# Design review: an antibody Fv against a GrpB family protein

The target was a GrpB family protein.

Target sequence: MADQVEIVDYEPAWPAMFTDLGAGLRTALGDVAARIDHIGSTSVPGLAAKPVIDIQISVQSFDPLDAFRMPLEALGFVYRADNPERTKRYFRETPGRRRTHVHVRQLGSFSQQFPLLFRDFLRSHPAAAAEYAAVKRRCAAQFRGDRHGYVEAKDPFVWEIIRRADAWAQHTGWTTGPSDA

Starting Fv, numbered sequentially along each chain: VH: EVQLQESGPSLVKPSQTLSLTCSVTGDSVSKGSWSWIRKFPGNKLEYMGYIHRDDYINYHPSLKSRISITRDTSKNQYYLQLNSVTTEDTATYYCARGNYAYWGQGTSVTVSS VL: DIVLTQSPATLSVTPGDSVSLSCRASQSVNAVLHWYQQKSHESPRLLIKYADKLVSGIPSRFSGSGSGTDFTLSINSVETEDFGMYFCQQGRNLPLTFGGGTKLEIK

Binding was never measured, and every structure and outcome described here came from a structure prediction model.

## VH Y56F with VL V32I and L94Y

The first variant removed a hydroxyl in CDR-H2 with VH Y56F and enlarged side chains in CDR-L1 and CDR-L3 with VL V32I and L94Y. The starting design, which served as the reference, had no reliable placement on the target, so the original residues had no assignable contacts.

The variant scored below the reference and was dropped. Its placement was also uncertain, leaving no contacts to explain the difference.

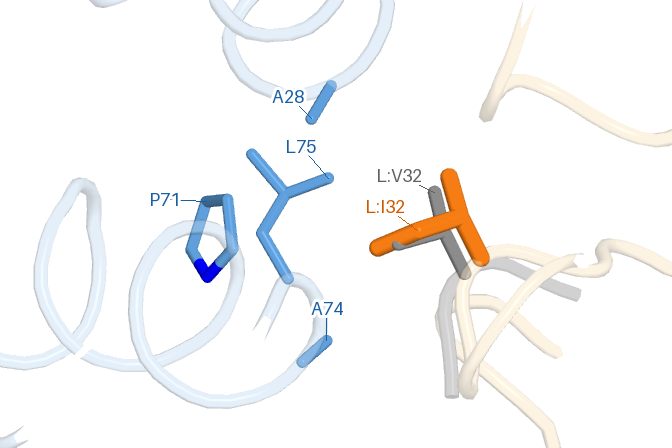
VL V32I is shown near target A28, P71, A74 and L75, with the old side chain in gray, the new one in orange and target residues in blue. In every panel, a dashed line is a polar contact in that particular model; the discussion ignores those that don't recur across predictions.

## VH Y56R and N99T with VL G91R

VH Y56R and VL G91R put arginines into CDR-H2 and CDR-L3, while VH N99T exchanged small polar residues in CDR-H3. None of the old residues had a defined partner.

Predicted affinity was far higher, and this variant became the reference. The Fv now had a defined pose, in which VH R56 lay against target A181 and hydrogen-bonded to the backbone of target S179 and A181, despite the nearby positive charge of target R26. VL R91 grazed target T27 and A28, and VH T99 made no consistent contact. Arginine's reach and hydrogen-bond donors may have helped it engage the target's C-terminal tail, but no substitution could be credited individually.

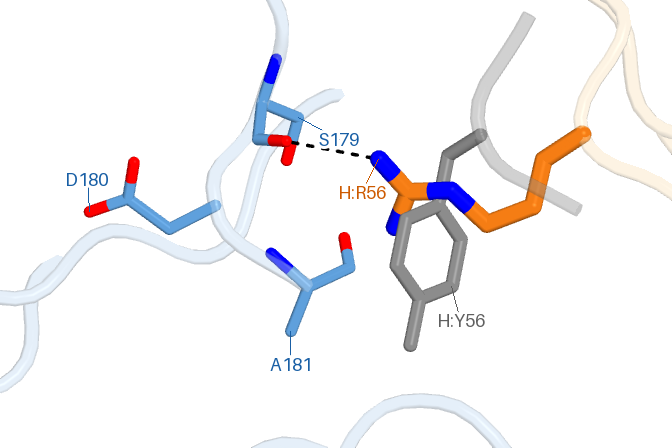
VH Y56R is shown with target S179, D180 and A181.

## VH D54V and T99A

VH D54V and T99A made two polar positions nonpolar, in CDR-H2 and CDR-H3. Neither old residue had a stable contact with the target.

Computed binding went down sharply, and the reference was kept. The new residues also lacked stable contacts, so direct interactions did not explain the loss. One or both polar groups may have supported loop shape.

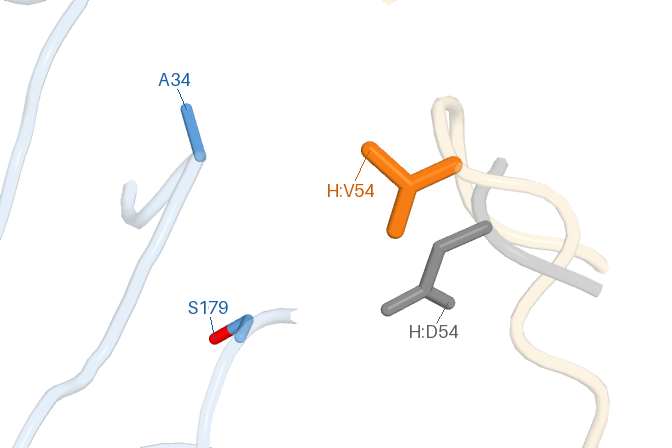
VH D54V is shown with target A34 and S179.

## VL R92F

VL R92F replaced a CDR-L3 arginine that rested against target L75.

The modelled interface deteriorated severely, and R92 was retained. With phenylalanine there, the Fv could no longer be placed reliably. Although an aromatic ring can suit a leucine neighbour, this position may have depended on arginine's flexibility or charge.

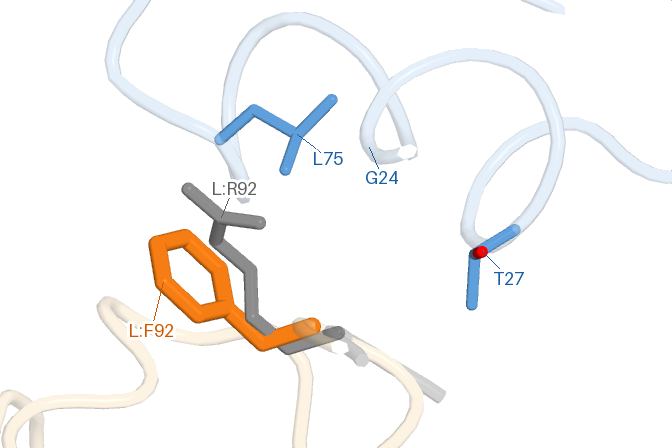
VL R92F is shown with target G24, T27 and L75.

## VH H52T and R53Y

VH H52T and R53Y altered adjacent CDR-H2 residues. The histidine had packed against target D31, while the arginine had only brushed target A34.

Predicted affinity was lower, and neither substitution was kept. VH Y53 formed a hydrogen bond to the backbone of target A34, but VH T52 had no steady partner. Lost packing or reduced positive charge near target D31 may have outweighed the new bond.

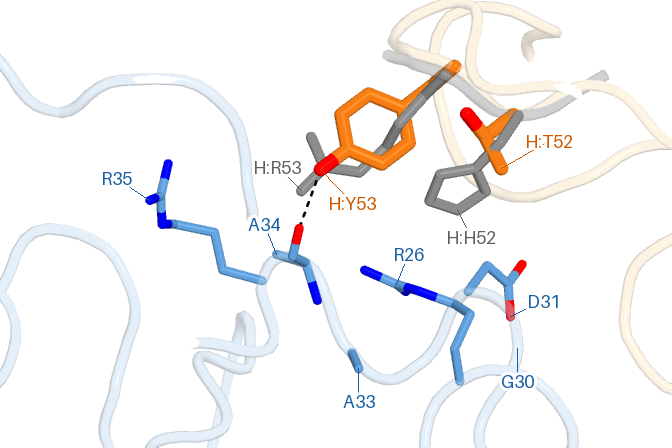
VH H52T and R53Y are shown with target residues including R26, D31 and A34.

## VH G32A with VL L96E

VH G32A added a methyl group in CDR-H1, and VL L96E put an acid into CDR-L3. The glycine had made marginal contact with target D31, as had the leucine with target T27.

This pair scored below the reference and was set aside. VH A32 still grazed target D31, whereas VL E96 had no consistent contact. Elsewhere, VH R97 lost its salt bridge to target D31 and VH R56 lost its packing on target A181, suggesting a shift that spread beyond the substituted sites.

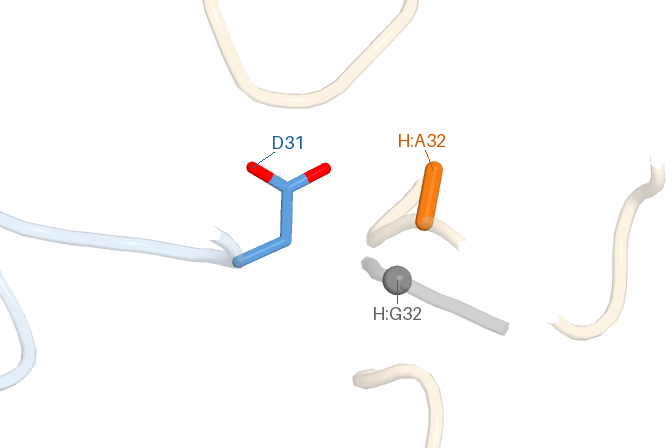
VH G32A is shown with target D31.

## VH R97H with VL A31V and Y50L

VH R97H replaced the arginine that formed a salt bridge with target D31. VL A31V enlarged an alanine that met target A74 through both packing and a backbone-to-backbone hydrogen bond. VL Y50L removed a ring lying across target M70, P71 and A74.

Computed binding went far down, and all three were discarded. No dependable pose remained. Disrupting any of these interactions could have been responsible.

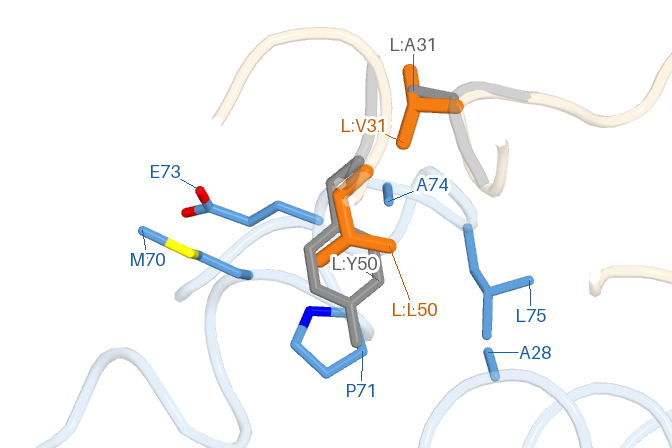
VL Y50L and A31V are overlaid on the reference pose near target M70, P71, A74 and L75.

## VL K53N and R92Y

VL K53N and R92Y each removed a positive charge. The lysine, in CDR-L2, had leaned on target M70, and the arginine on target L75.

The reference stayed in place, as the variant scored far below it. The model gave no trustworthy placement. This echoed VL R92F and suggested that aromatic rings suited position 92 poorly, while the effect of K53N remained unresolved.

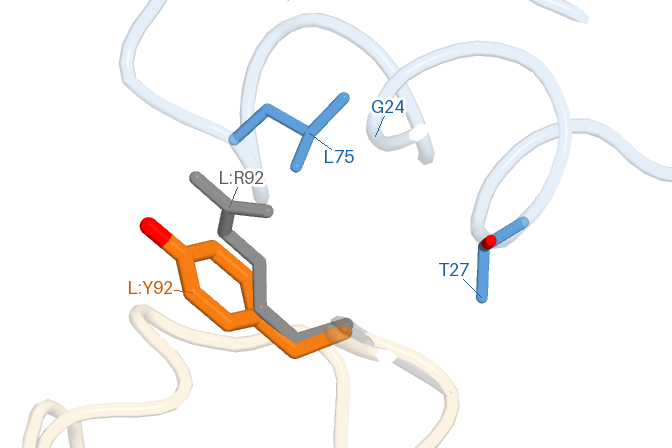
VL R92Y is shown with target G24, T27 and L75.

## VL A31Y

VL A31Y introduced a large ring where alanine had sat against target A74, their backbones joined by a hydrogen bond.

Predicted affinity was much lower, so alanine stayed. The pose became uncertain. A close backbone approach probably left little room for a larger side chain, which would also fit the earlier variant containing VL A31V.

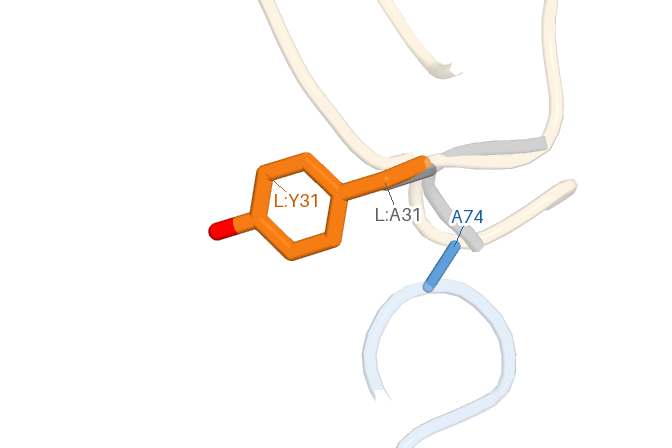
VL A31Y is shown with target A74.

## VL V32F and K53W

VL V32F and K53W added aromatic bulk to CDR-L1 and CDR-L2. The valine had nestled among target A28, A74 and L75, and the lysine had contacted target M70.

The modelled interface deteriorated greatly, and the pair was rejected. The Fv had no well-defined position. Either ring might have crowded the target's helices, but this variant could not distinguish them.

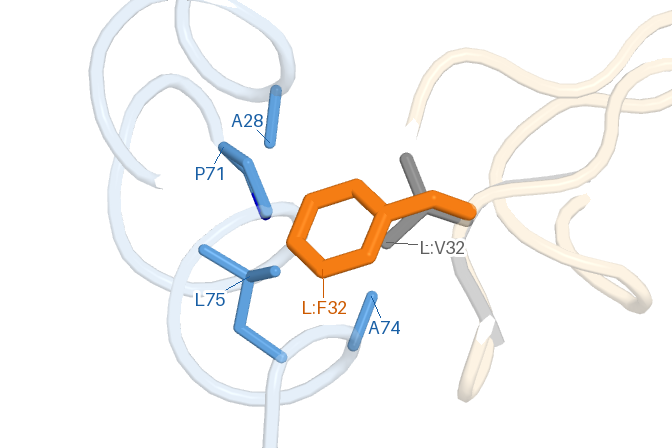
VL V32F is overlaid on the reference pose near target A28, P71, A74 and L75.

## VL V32F

VL V32F was also made alone, changing only the valine that touched target A28, A74 and L75.

Computed binding again went steeply down, and valine was retained. Phenylalanine by itself was enough to unsettle the pose, probably because this hydrophobic patch had too little space for a ring. Whether VL K53W was tolerable remained unknown.

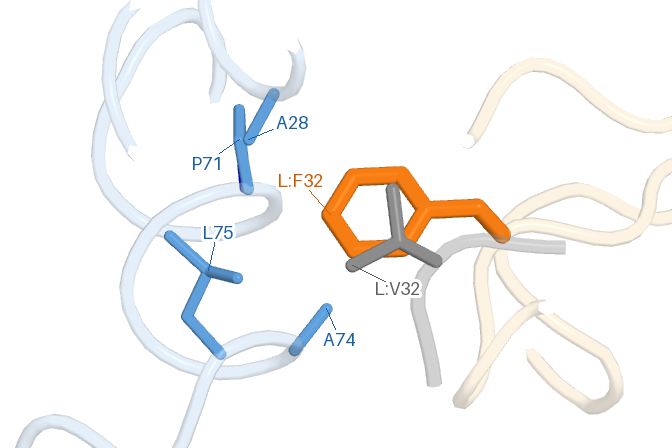
VL V32F is shown with target A28, P71, A74 and L75.

## VH R56G with VL V32R

VH R56G removed the side chain that hydrogen-bonded to the backbone of target S179 and A181. VL V32R put a long, charged residue in place of the valine beside target A28, A74 and L75.

The variant scored far below the reference and was not carried forward. Its contacts could not be assigned with confidence. Like phenylalanine, arginine may have been too large for VL position 32, and burying its charge would be costly. Losing the bonds to the target's tail may also have mattered.

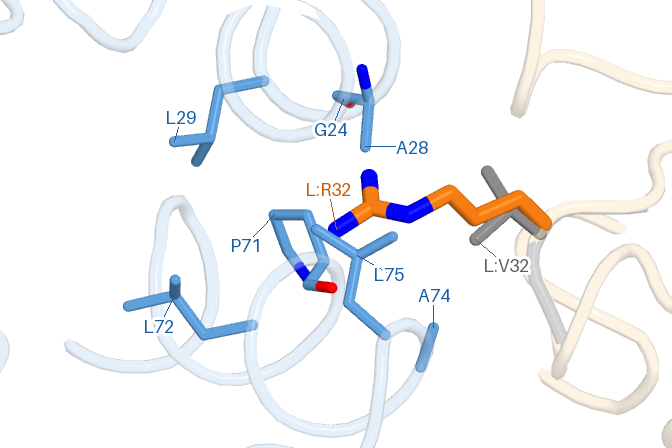
VL V32R is overlaid on the reference pose among target residues including A28, P71, A74 and L75.

## VH S33E with VL L94F

VH S33E replaced a CDR-H1 serine that lightly touched target D31. VL L94F replaced a CDR-L3 leucine packed against target T27.

The modelled interface improved, making this variant the reference. VH E33 hydrogen-bonded through its own backbone to target D31, while VL F94 only skimmed target T27. VH H52 gained a hydrogen bond to target R26, and VL R91 now packed against target T27 and bonded to its backbone. VH R56 lost its bond to the backbone of target A181. The benefit plausibly came from neighbouring residues settling differently, though neither substitution was tested alone.

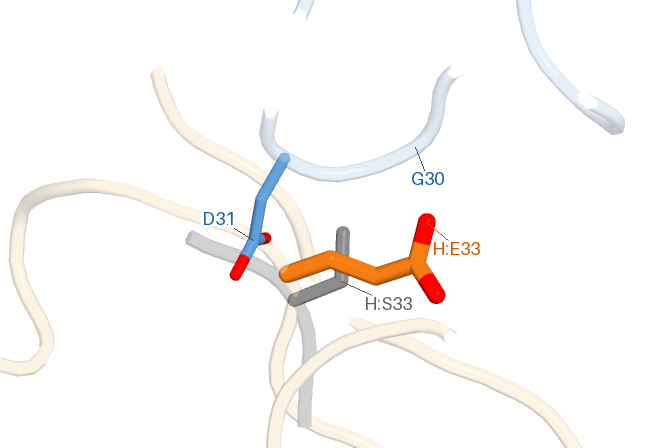
VH S33E is shown with target G30 and D31.

## VH H52R

VH H52R placed a longer, positively charged side chain where histidine had hydrogen-bonded to target R26.

Predicted affinity was higher, and the substitution was kept. VH R52 packed against target R26 and D31, despite the like charge of the former. The backbone of VH G32 gained a hydrogen bond to target D31, and VH R53 gained packing on that aspartate and a bond to its backbone, while VH R97 lost its salt bridge. Arginine's reach may have reorganized the loops around target D31, consistent with the lost contact seen for the shorter VH T52.

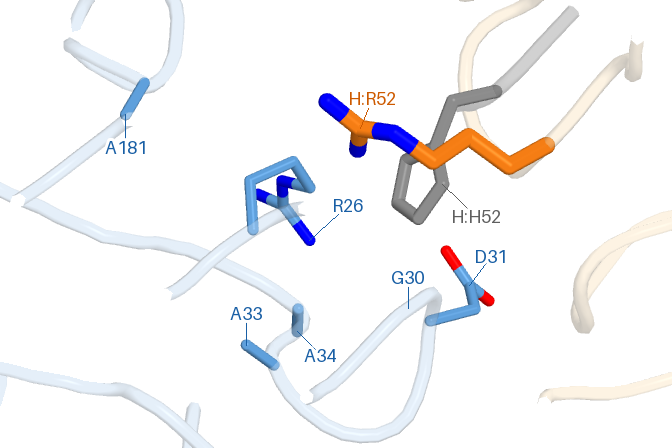
VH H52R is shown with target residues including R26, D31 and A34.

## The resulting design and the target's preferences

The VH H52R variant was the best overall and scored far above the start, with a confidently predicted interface. It carried VH S33E, H52R, Y56R and N99T, together with VL G91R and L94F.

Final Fv: VH: EVQLQESGPSLVKPSQTLSLTCSVTGDSVSKGEWSWIRKFPGNKLEYMGYIRRDDRINYHPSLKSRISITRDTSKNQYYLQLNSVTTEDTATYYCARGTYAYWGQGTSVTVSS VL: DIVLTQSPATLSVTPGDSVSLSCRASQSVNAVLHWYQQKSHESPRLLIKYADKLVSGIPSRFSGSGSGTDFTLSINSVETEDFGMYFCQQRRNFPLTFGGGTKLEIK

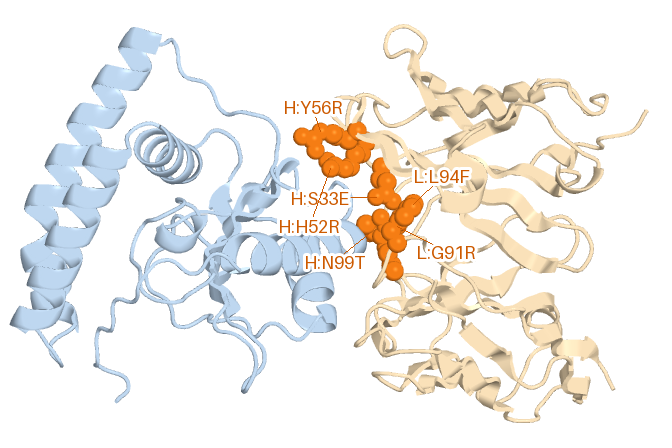
The whole final complex is shown with the target in pale blue, the Fv in pale orange and side chains that differ from the start as orange spheres.

The predictions favored a close VL fit against the target's helical surface at M70, P71, A74 and L75. This involved a small residue at VL 31, whose backbone bonded to target A74, and a compact hydrophobic one at VL 32. Around them lay the ring of VL Y50, the long basic side chains of VL K49 and K53 on target M70, and VL N30 and R92 on target L75. Of these positions, only 31, 32 and 92 were tested individually.

On the polar side, the predictions favored arginine at VH 52, against target R26 and D31. That aspartate was also held by the backbone of VH G32 and a salt bridge from VH R53, while VL R91 engaged target T27. VH R56 had reached the target's tail when the pose first emerged, but was not among the main final contacts.

The predictions argued against bulky residues at VL 31 or 32, aromatic rings at VL 92, and making VH D54 and T99 nonpolar together. Even beside hydrophobic target residues, added bulk in CDR-L1 went with much lower predicted affinity.